The binder covers a broad face of RimI, a ribosomal protein S18 acetylase from Mucilaginibacter. This surface combines aromatic side chains with charged and polar groups, spread over helices, strands and loops.

Target: MEFRFAEPNDLKALAAIRGTDDNSESYWFNRISGYYHGTHSPQLALTPRVIIIATDDFRVIGFVAGHLTRRYDFDGELQWIDTIPDYRGRGIATSLFQLLKNWFIEQGTKRICVNCASDNLVALNFYKKNGAVPLNEYWLAWEDIGQGL

Starting binder: MSVEEIEKKMIEDIKELIELMKKFGMSEYIDEIVSAAKTLTSDTVHDMIIYYGDEKGVSDEDQLKLERTAFKTVQKRNEIKKLLS

Co-folded model of the target and the binder:
């Protein structure tokens, strides 16, 4: 199990993790590539940004993405965190999240937000278990991302 | 509730979503987001709403309105699929 920064050749594998069919994989490839290359930025996003991946025998099995922001007057935003279904429940998402937390701390950030679909109970439970609190119906926040290190 | 009743309510949600998107300058994305709300996962629809709203500079408050309306549609699609399975 290895963790590293994403490279351009990884982007197709990340899209396959997010997508469930050819149409959604195409959407996710364009979306993730734009984020990675900086050709599209989320509203109020600031530089820098990061994508960290998890691999098992060179296979990309999960990733986390985040960037600095002014959205809701926060310092940072967790953009995506995901793992392939066969590797879920093994603590990979927790490890990816810890690496992103360390990256946010290195950037001098404290307050981090994340967007989550209201019916994605798995992601909601994950964020809450890791210390996020609801900000509104579709956003959660860490008021101090360094708390609990 | 019958499939017909759920479909009728889903059409009302779609009409509301279209009106919000027109109001917020998102007319060029209407067909894609409406199609996605009927066919894709709520995570993908959620990202699409945020992504295209960000492209148009939609306020955080207006994005929450879009999210709420689009997810009613996805939820009703899923309910219909469950009843038909």
């Amino acid at each position: 199990m290895e963790f590293r920064f994403a490279e351009p050749n990884d982007l197709k594998a990340l899209a396959a993790i997010r997508g469930t069919d050819d149409n959604s994989e195409s959407y996710w490839f364009n979306r993730i590539s734009g984020y990675y290359h900086g050709t599209h930025s989320p509203q109020l996003a600031l530089t820098p940004r990061v994508i960290i991946i998890a691999t098992d025998d060179f296979r990309v099995i999960g990733f986390v993405a985040g960037h600095l922001t002014r959205r809701y007057d926060f310092d940072g935003e967790l953009q995506w965190i995901d793992t392939i279904p066969d590797y879920r429940g093994r603590g990979i998402a927790t490890s990816l999240f810890q690496l992103l937390k360390n990256w946010f701390i290195e950037q001098g950030t404290k307050r981090i937000c994340v967007n989550c679909a209201s019916d994605n109970l798995v992601a909601l439970n994950f964020y809450k278990k890791n210390g996020a609190v609801p900000l509104n119906e579709y956003w959660l926040a860490w008021e101090d991302i360094g708390q609990g290190l | 509730m019958s499939v017909e009743e759920i479909e009728k309510k889903m059409i009302e949600d779609i009409k509301e979503l279209i009106e919000l998107m027109k109001k917020f300058g998102m007319s060029e994305y209407i067909d894609e987001i409406v199609s996605a709300a009927k066919t894709l996962t709520s995570d993908t629809v959620h990202d699409m709403i945020i992504y295209y709203g960000d492209e148009k500079g939609v306020s955080d408050e207006d994005q929450l309105k879009l999210e709420r309306t689009a997810f009613k549609t996805v939820q009703k699609r899923n309910e219909i699929k469950k009843l038909l399975s």

The structures are computed, and every binding outcome is judged from these models rather than measured. Each variant is built on and compared with the current lead, initially the starting binder.

## Variant 1

What follows from F to Y at position 71?

Result: Predicted affinity decreases sharply. Binder F71, on helix 4, packs against target Y138, whereas the variant has no reliable pose. The added hydroxyl may be hard to accommodate there.

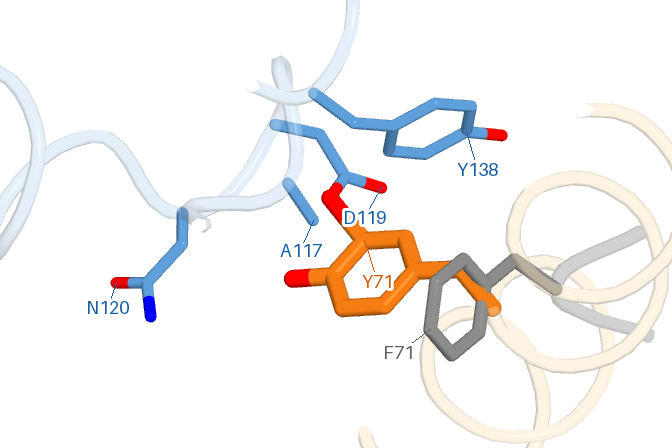
F to Y at position 71 near target A117, D119, N120 and Y138, with the old side chain gray, the new one orange and target residues blue. Dashes in these pictures mark polar contacts in a single prediction; only those that persist from model to model count as bonds in the text.

## Variant 2

How do L to I at position 40 and H to P at position 46 fare?

Result: There is a large decrease in predicted affinity, and placement becomes uncertain. Binder loop residue L40 only grazes target D21 and S24, while H46 rests against target A117 and Y138. Proline could disrupt helix 3, though neither substitution is tested alone.

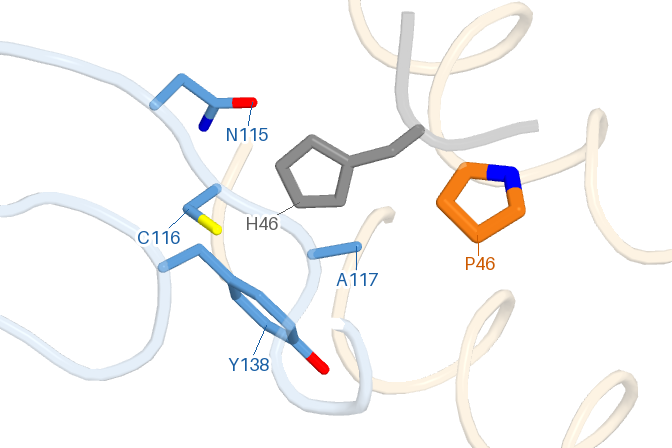
H to P at position 46, overlaid on the lead's pose near target A117 and Y138.

## Variant 3

What about D to F at position 47 with Y to F at position 51?

Result: Predicted affinity decreases steeply, leaving no dependable pose. On helix 3, binder D47 hydrogen-bonds to target Y27 and W80 and forms a salt bridge with R31. Binder Y51 lies against target R31 and H40. Both substitutions remove polar groups, so either could contribute.

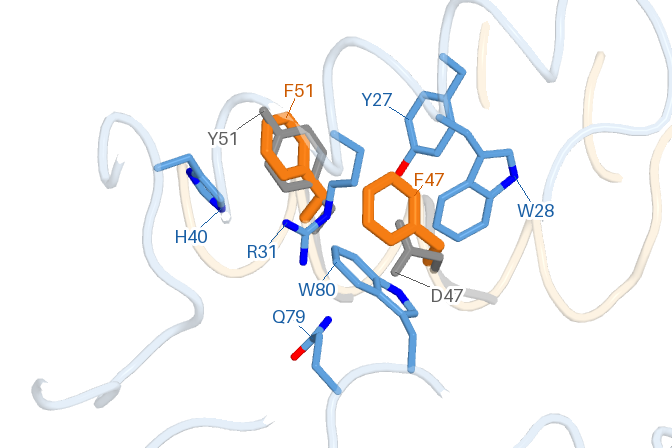
D to F at position 47 and Y to F at position 51, overlaid on the lead's pose near target Y27, R31, H40 and W80.

## Variant 4

What does D to V at position 43 do?

Result: It greatly decreases predicted affinity. Binder D43, early in helix 3, touches and hydrogen-bonds to target N120. Valine's side chain cannot make that bond, which may explain why no convincing pose emerges.

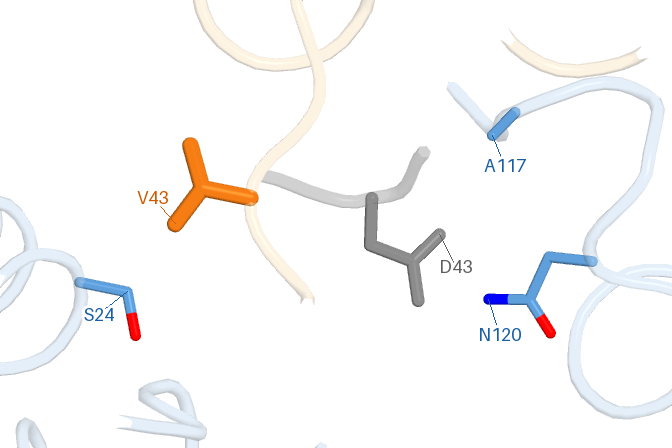
D to V at position 43, overlaid on the lead's pose near target N120.

## Variant 5

How do Y to S at position 51 and R to I at position 68 compare?

Result: Predicted affinity decreases markedly, and the pose is unresolved. Serine lacks the ring that meets target R31 and H40, and isoleucine cannot replace binder R68's salt bridge from helix 4 to target E137. Either loss might matter.

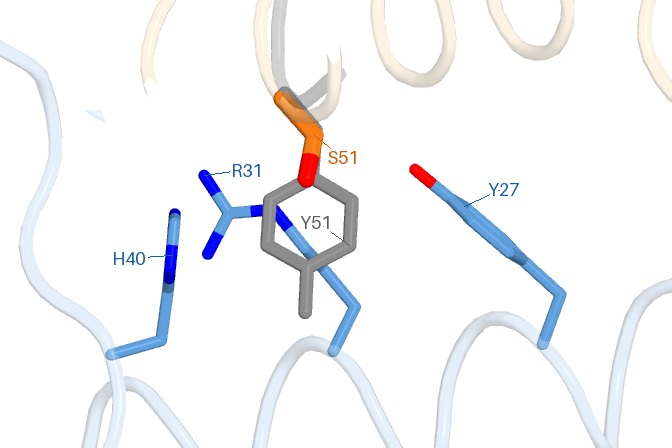
Y to S at position 51, overlaid on the lead's pose near target R31 and H40.

## Variant 6

What happens with E to R at position 55?

Result: A large decrease in predicted affinity follows, with no trustworthy pose. Binder E55, on helix 3, hydrogen-bonds to target H40. Arginine reverses the charge and may be repelled by nearby target R31.

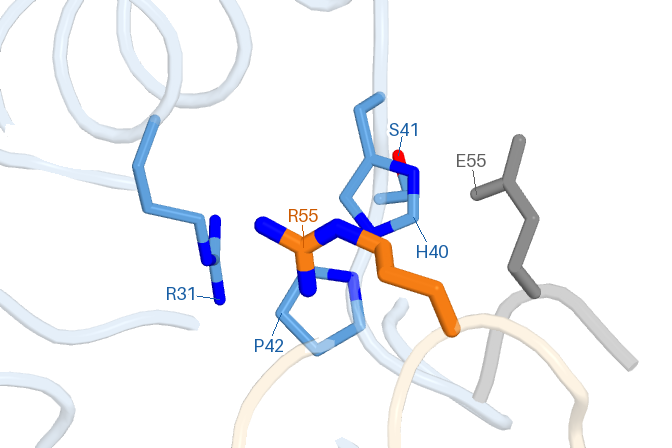
E to R at position 55, overlaid on the lead's pose near target R31 and H40.

## Variant 7

And V to N at position 58?

Result: Predicted affinity decreases strongly, and docking becomes uncertain. Binder loop residue V58 hydrogen-bonds to target Q43 through its backbone. Asparagine could do likewise, so the contact alone offers no explanation.

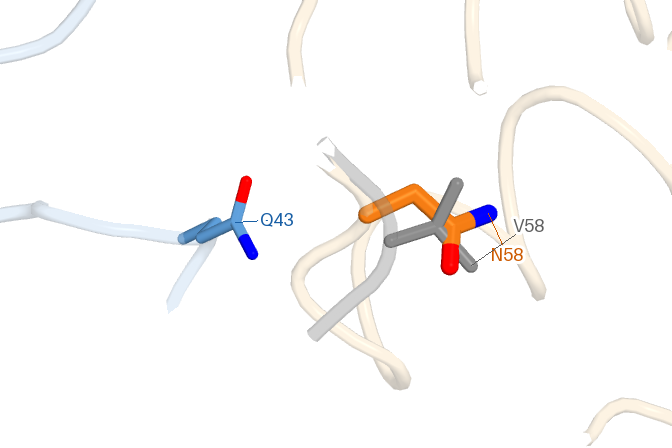
V to N at position 58, overlaid on the lead's pose near target Q43.

## Variant 8

What comes of Y to H at position 51 with D to E at position 60?

Result: The pair greatly decreases predicted affinity and yields no reliable pose. Histidine offers target R31 and H40 a smaller ring. Binder D60, on helix 4, pairs with target R71 and touches Y72; glutamate keeps the charge but reaches farther. Either change could spoil the fit.

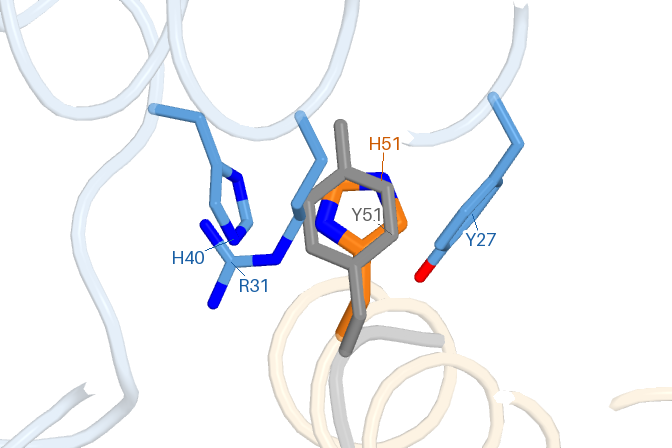
Y to H at position 51, overlaid on the lead's pose near target R31 and H40.

## Variant 9

What is the effect of S to G at position 42?

Result: Predicted affinity decreases heavily, with placement in doubt. Binder S42 hydrogen-bonds to target D119. Glycine has no hydroxyl and may also loosen the start of helix 3.

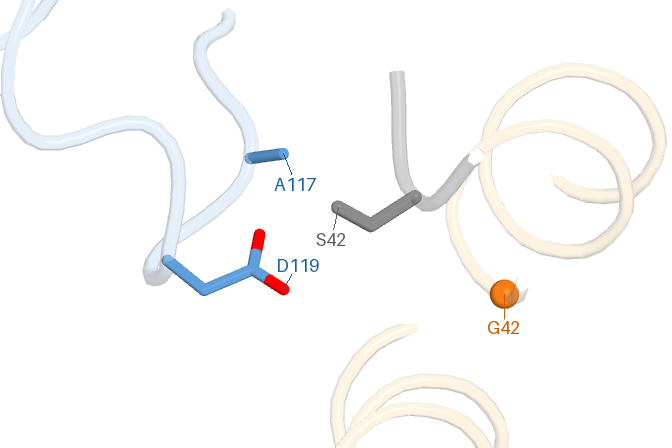
S to G at position 42, overlaid on the lead's pose near target D119.

## Variant 10

How does D to F at position 43 fare?

Result: The decrease in predicted affinity is large, and no firm pose remains. Like valine, phenylalanine cannot replace the hydrogen bond to target N120, suggesting that this position needs polarity.

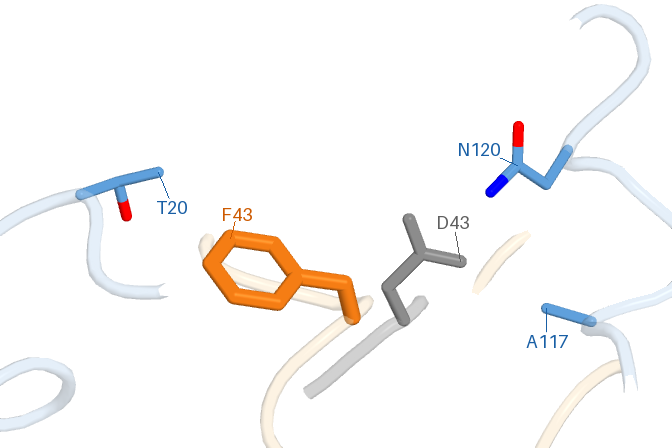
D to F at position 43, overlaid on the lead's pose near target A117 and N120.

## Variant 11

What about E to D at position 32 with D to Y at position 47?

Result: Predicted affinity decreases sharply, without a credible pose. Binder E32, on helix 2, only brushes target Y27. Losing binder D47's salt bridge to target R31 seems the likelier cause, though the substitutions are not separated.

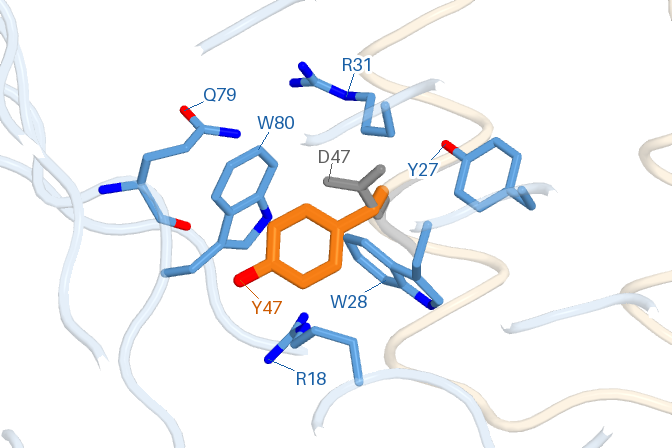
D to Y at position 47, overlaid on the lead's pose near target Y27, R31 and W80.

## Variant 12

What follows from D to G at position 60?

Result: It brings a steep decrease in predicted affinity and an unsettled pose. Glycine offers neither a charge for target R71 nor a side chain to rest on Y72, which plausibly weakens this edge of the interface.

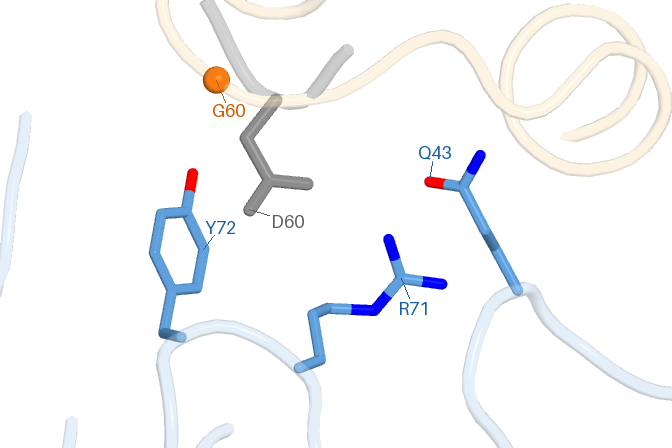
D to G at position 60, overlaid on the lead's pose near target R71 and Y72.

## Variant 13

What does D to F at position 47 do alone?

Result: Predicted affinity decreases greatly, with no dependable pose. This substitution thus suffices without the position 51 change in variant 3. Target Y27, W80 and R31 apparently want a compact, charged partner despite the aromatic surroundings.

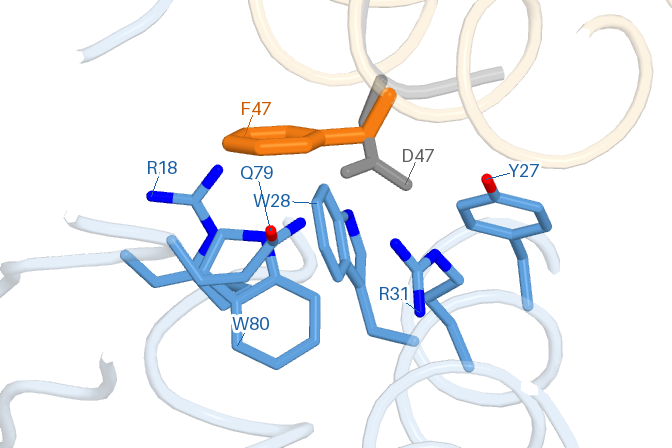
D to F at position 47, overlaid on the lead's pose near target Y27, W28, R31 and W80.

## Variant 14

What happens with I to E at position 11?

Result: Predicted affinity increases greatly, and this variant becomes the current lead. Neither side chain at this helix 1 position makes steady contact with the target, so direct contacts do not explain the gain. An indirect effect on the binder's fold is possible.

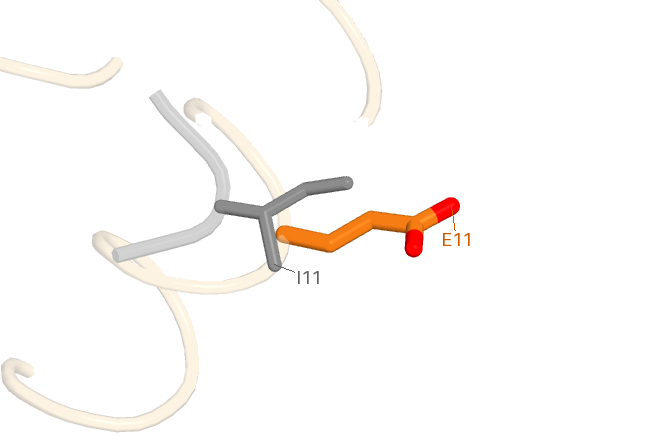
I to E at position 11, with no target residue close enough to draw.

## Variant 15

How do H to I at position 46 and I to F at position 50 compare?

Result: They sharply decrease predicted affinity, leaving the pose uncertain. In the current lead, binder H46 hydrogen-bonds to target N115 and also touches C116, A117 and Y138. Binder I50, a helical turn away, packs against target N115. Losing a flat ring at 46 or crowding at 50 could be responsible.

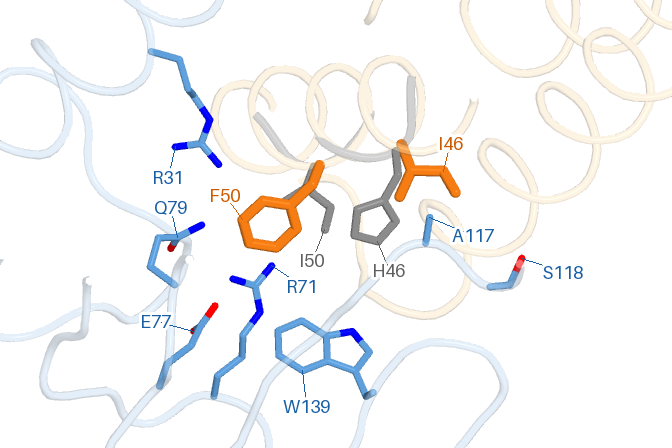
H to I at position 46 and I to F at position 50, overlaid on the lead's pose near target Q79, A117 and W139.

## Variant 16

What comes of D to N at position 60 with E to D at position 67?

Result: Predicted affinity decreases by a wide margin. Binder N60 still touches target R71 and Y72, but a hydrogen bond replaces the salt bridge. On helix 4, the shorter D67 loses E67's hydrogen bonds to target S118 and scarcely reaches Y138. Binder D47 also loses its bond to target W80, and M48 its backbone bond to target Y27. Lost charge and lost reach may both contribute.

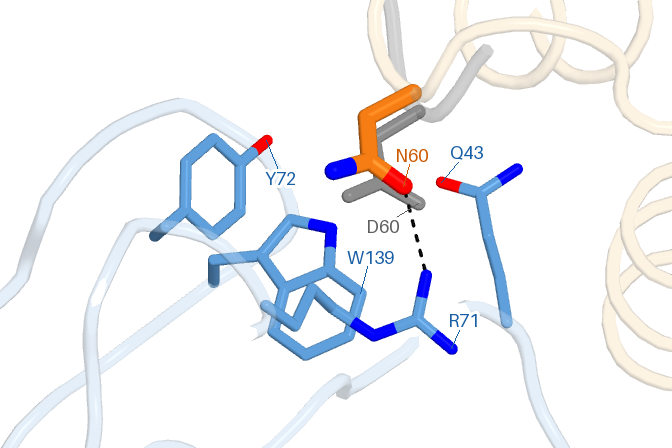
D to N at position 60 near target Q43, R71 and Y72.

## Variant 17

What about H to F at position 46 with E to M at position 67?

Result: Predicted affinity increases, and this variant becomes the current lead. Binder F46 packs against target A117 and Y138, and M67 against Y138, although the hydrogen bonds to target N115 and S118 disappear. Binder D43 gains packing on target N120, and T44 on target W28. Nonpolar contact around target Y138 may outweigh the lost bonds, but neither substitution can be credited alone.

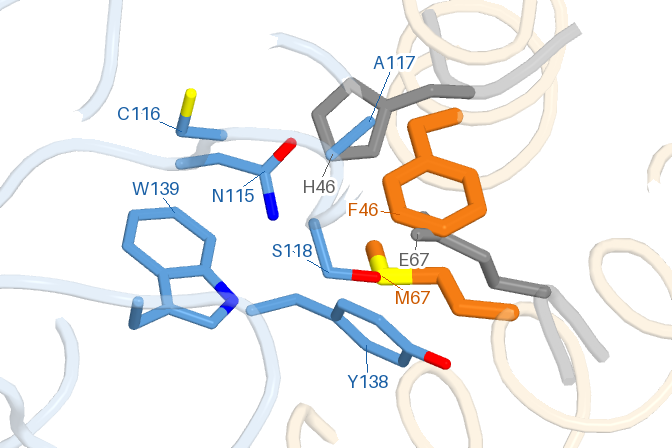
H to F at position 46 and E to M at position 67 near target N115, A117, S118 and Y138.

## What the target wants

The best design is variant 17, carrying E11, F46 and M67, with predicted affinity far above that of the starting binder.

Final binder: MSVEEIEKKMEEDIKELIELMKKFGMSEYIDEIVSAAKTLTSDTVFDMIIYYGDEKGVSDEDQLKLMRTAFKTVQKRNEIKKLLS

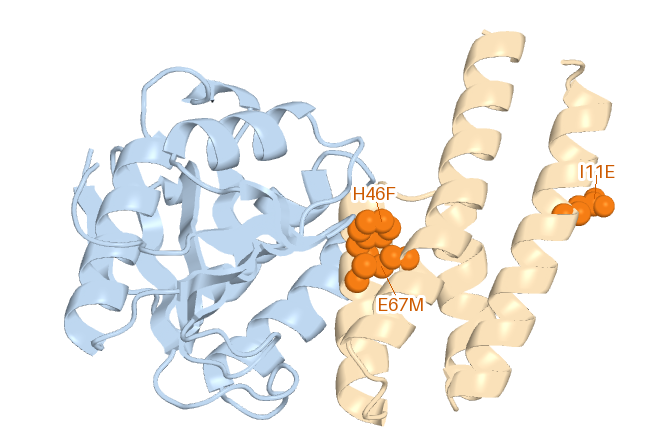
The final complex, with the target pale blue, the binder pale orange and side chains that differ from the start as orange spheres.

The predictions favor an interface carried by binder helices 3 and 4, with compact polar anchors: S42 for target D119, D43 for target N120, D47 for target Y27, W80 and R31, and D60 for target R71. Around target Y138, they favor binder F46 together with the long, nonpolar M67.

They also favor keeping binder E55, V58 and F71, and placing glutamate at 11, away from the interface. Binder I50, Y51 and R68 look worth retaining, though they change only in paired substitutions. The models argue against nonpolar residues at binder position 43, aromatic rings at 47, glycine at 42 or 60, arginine at 55, asparagine at 58 and tyrosine at 71.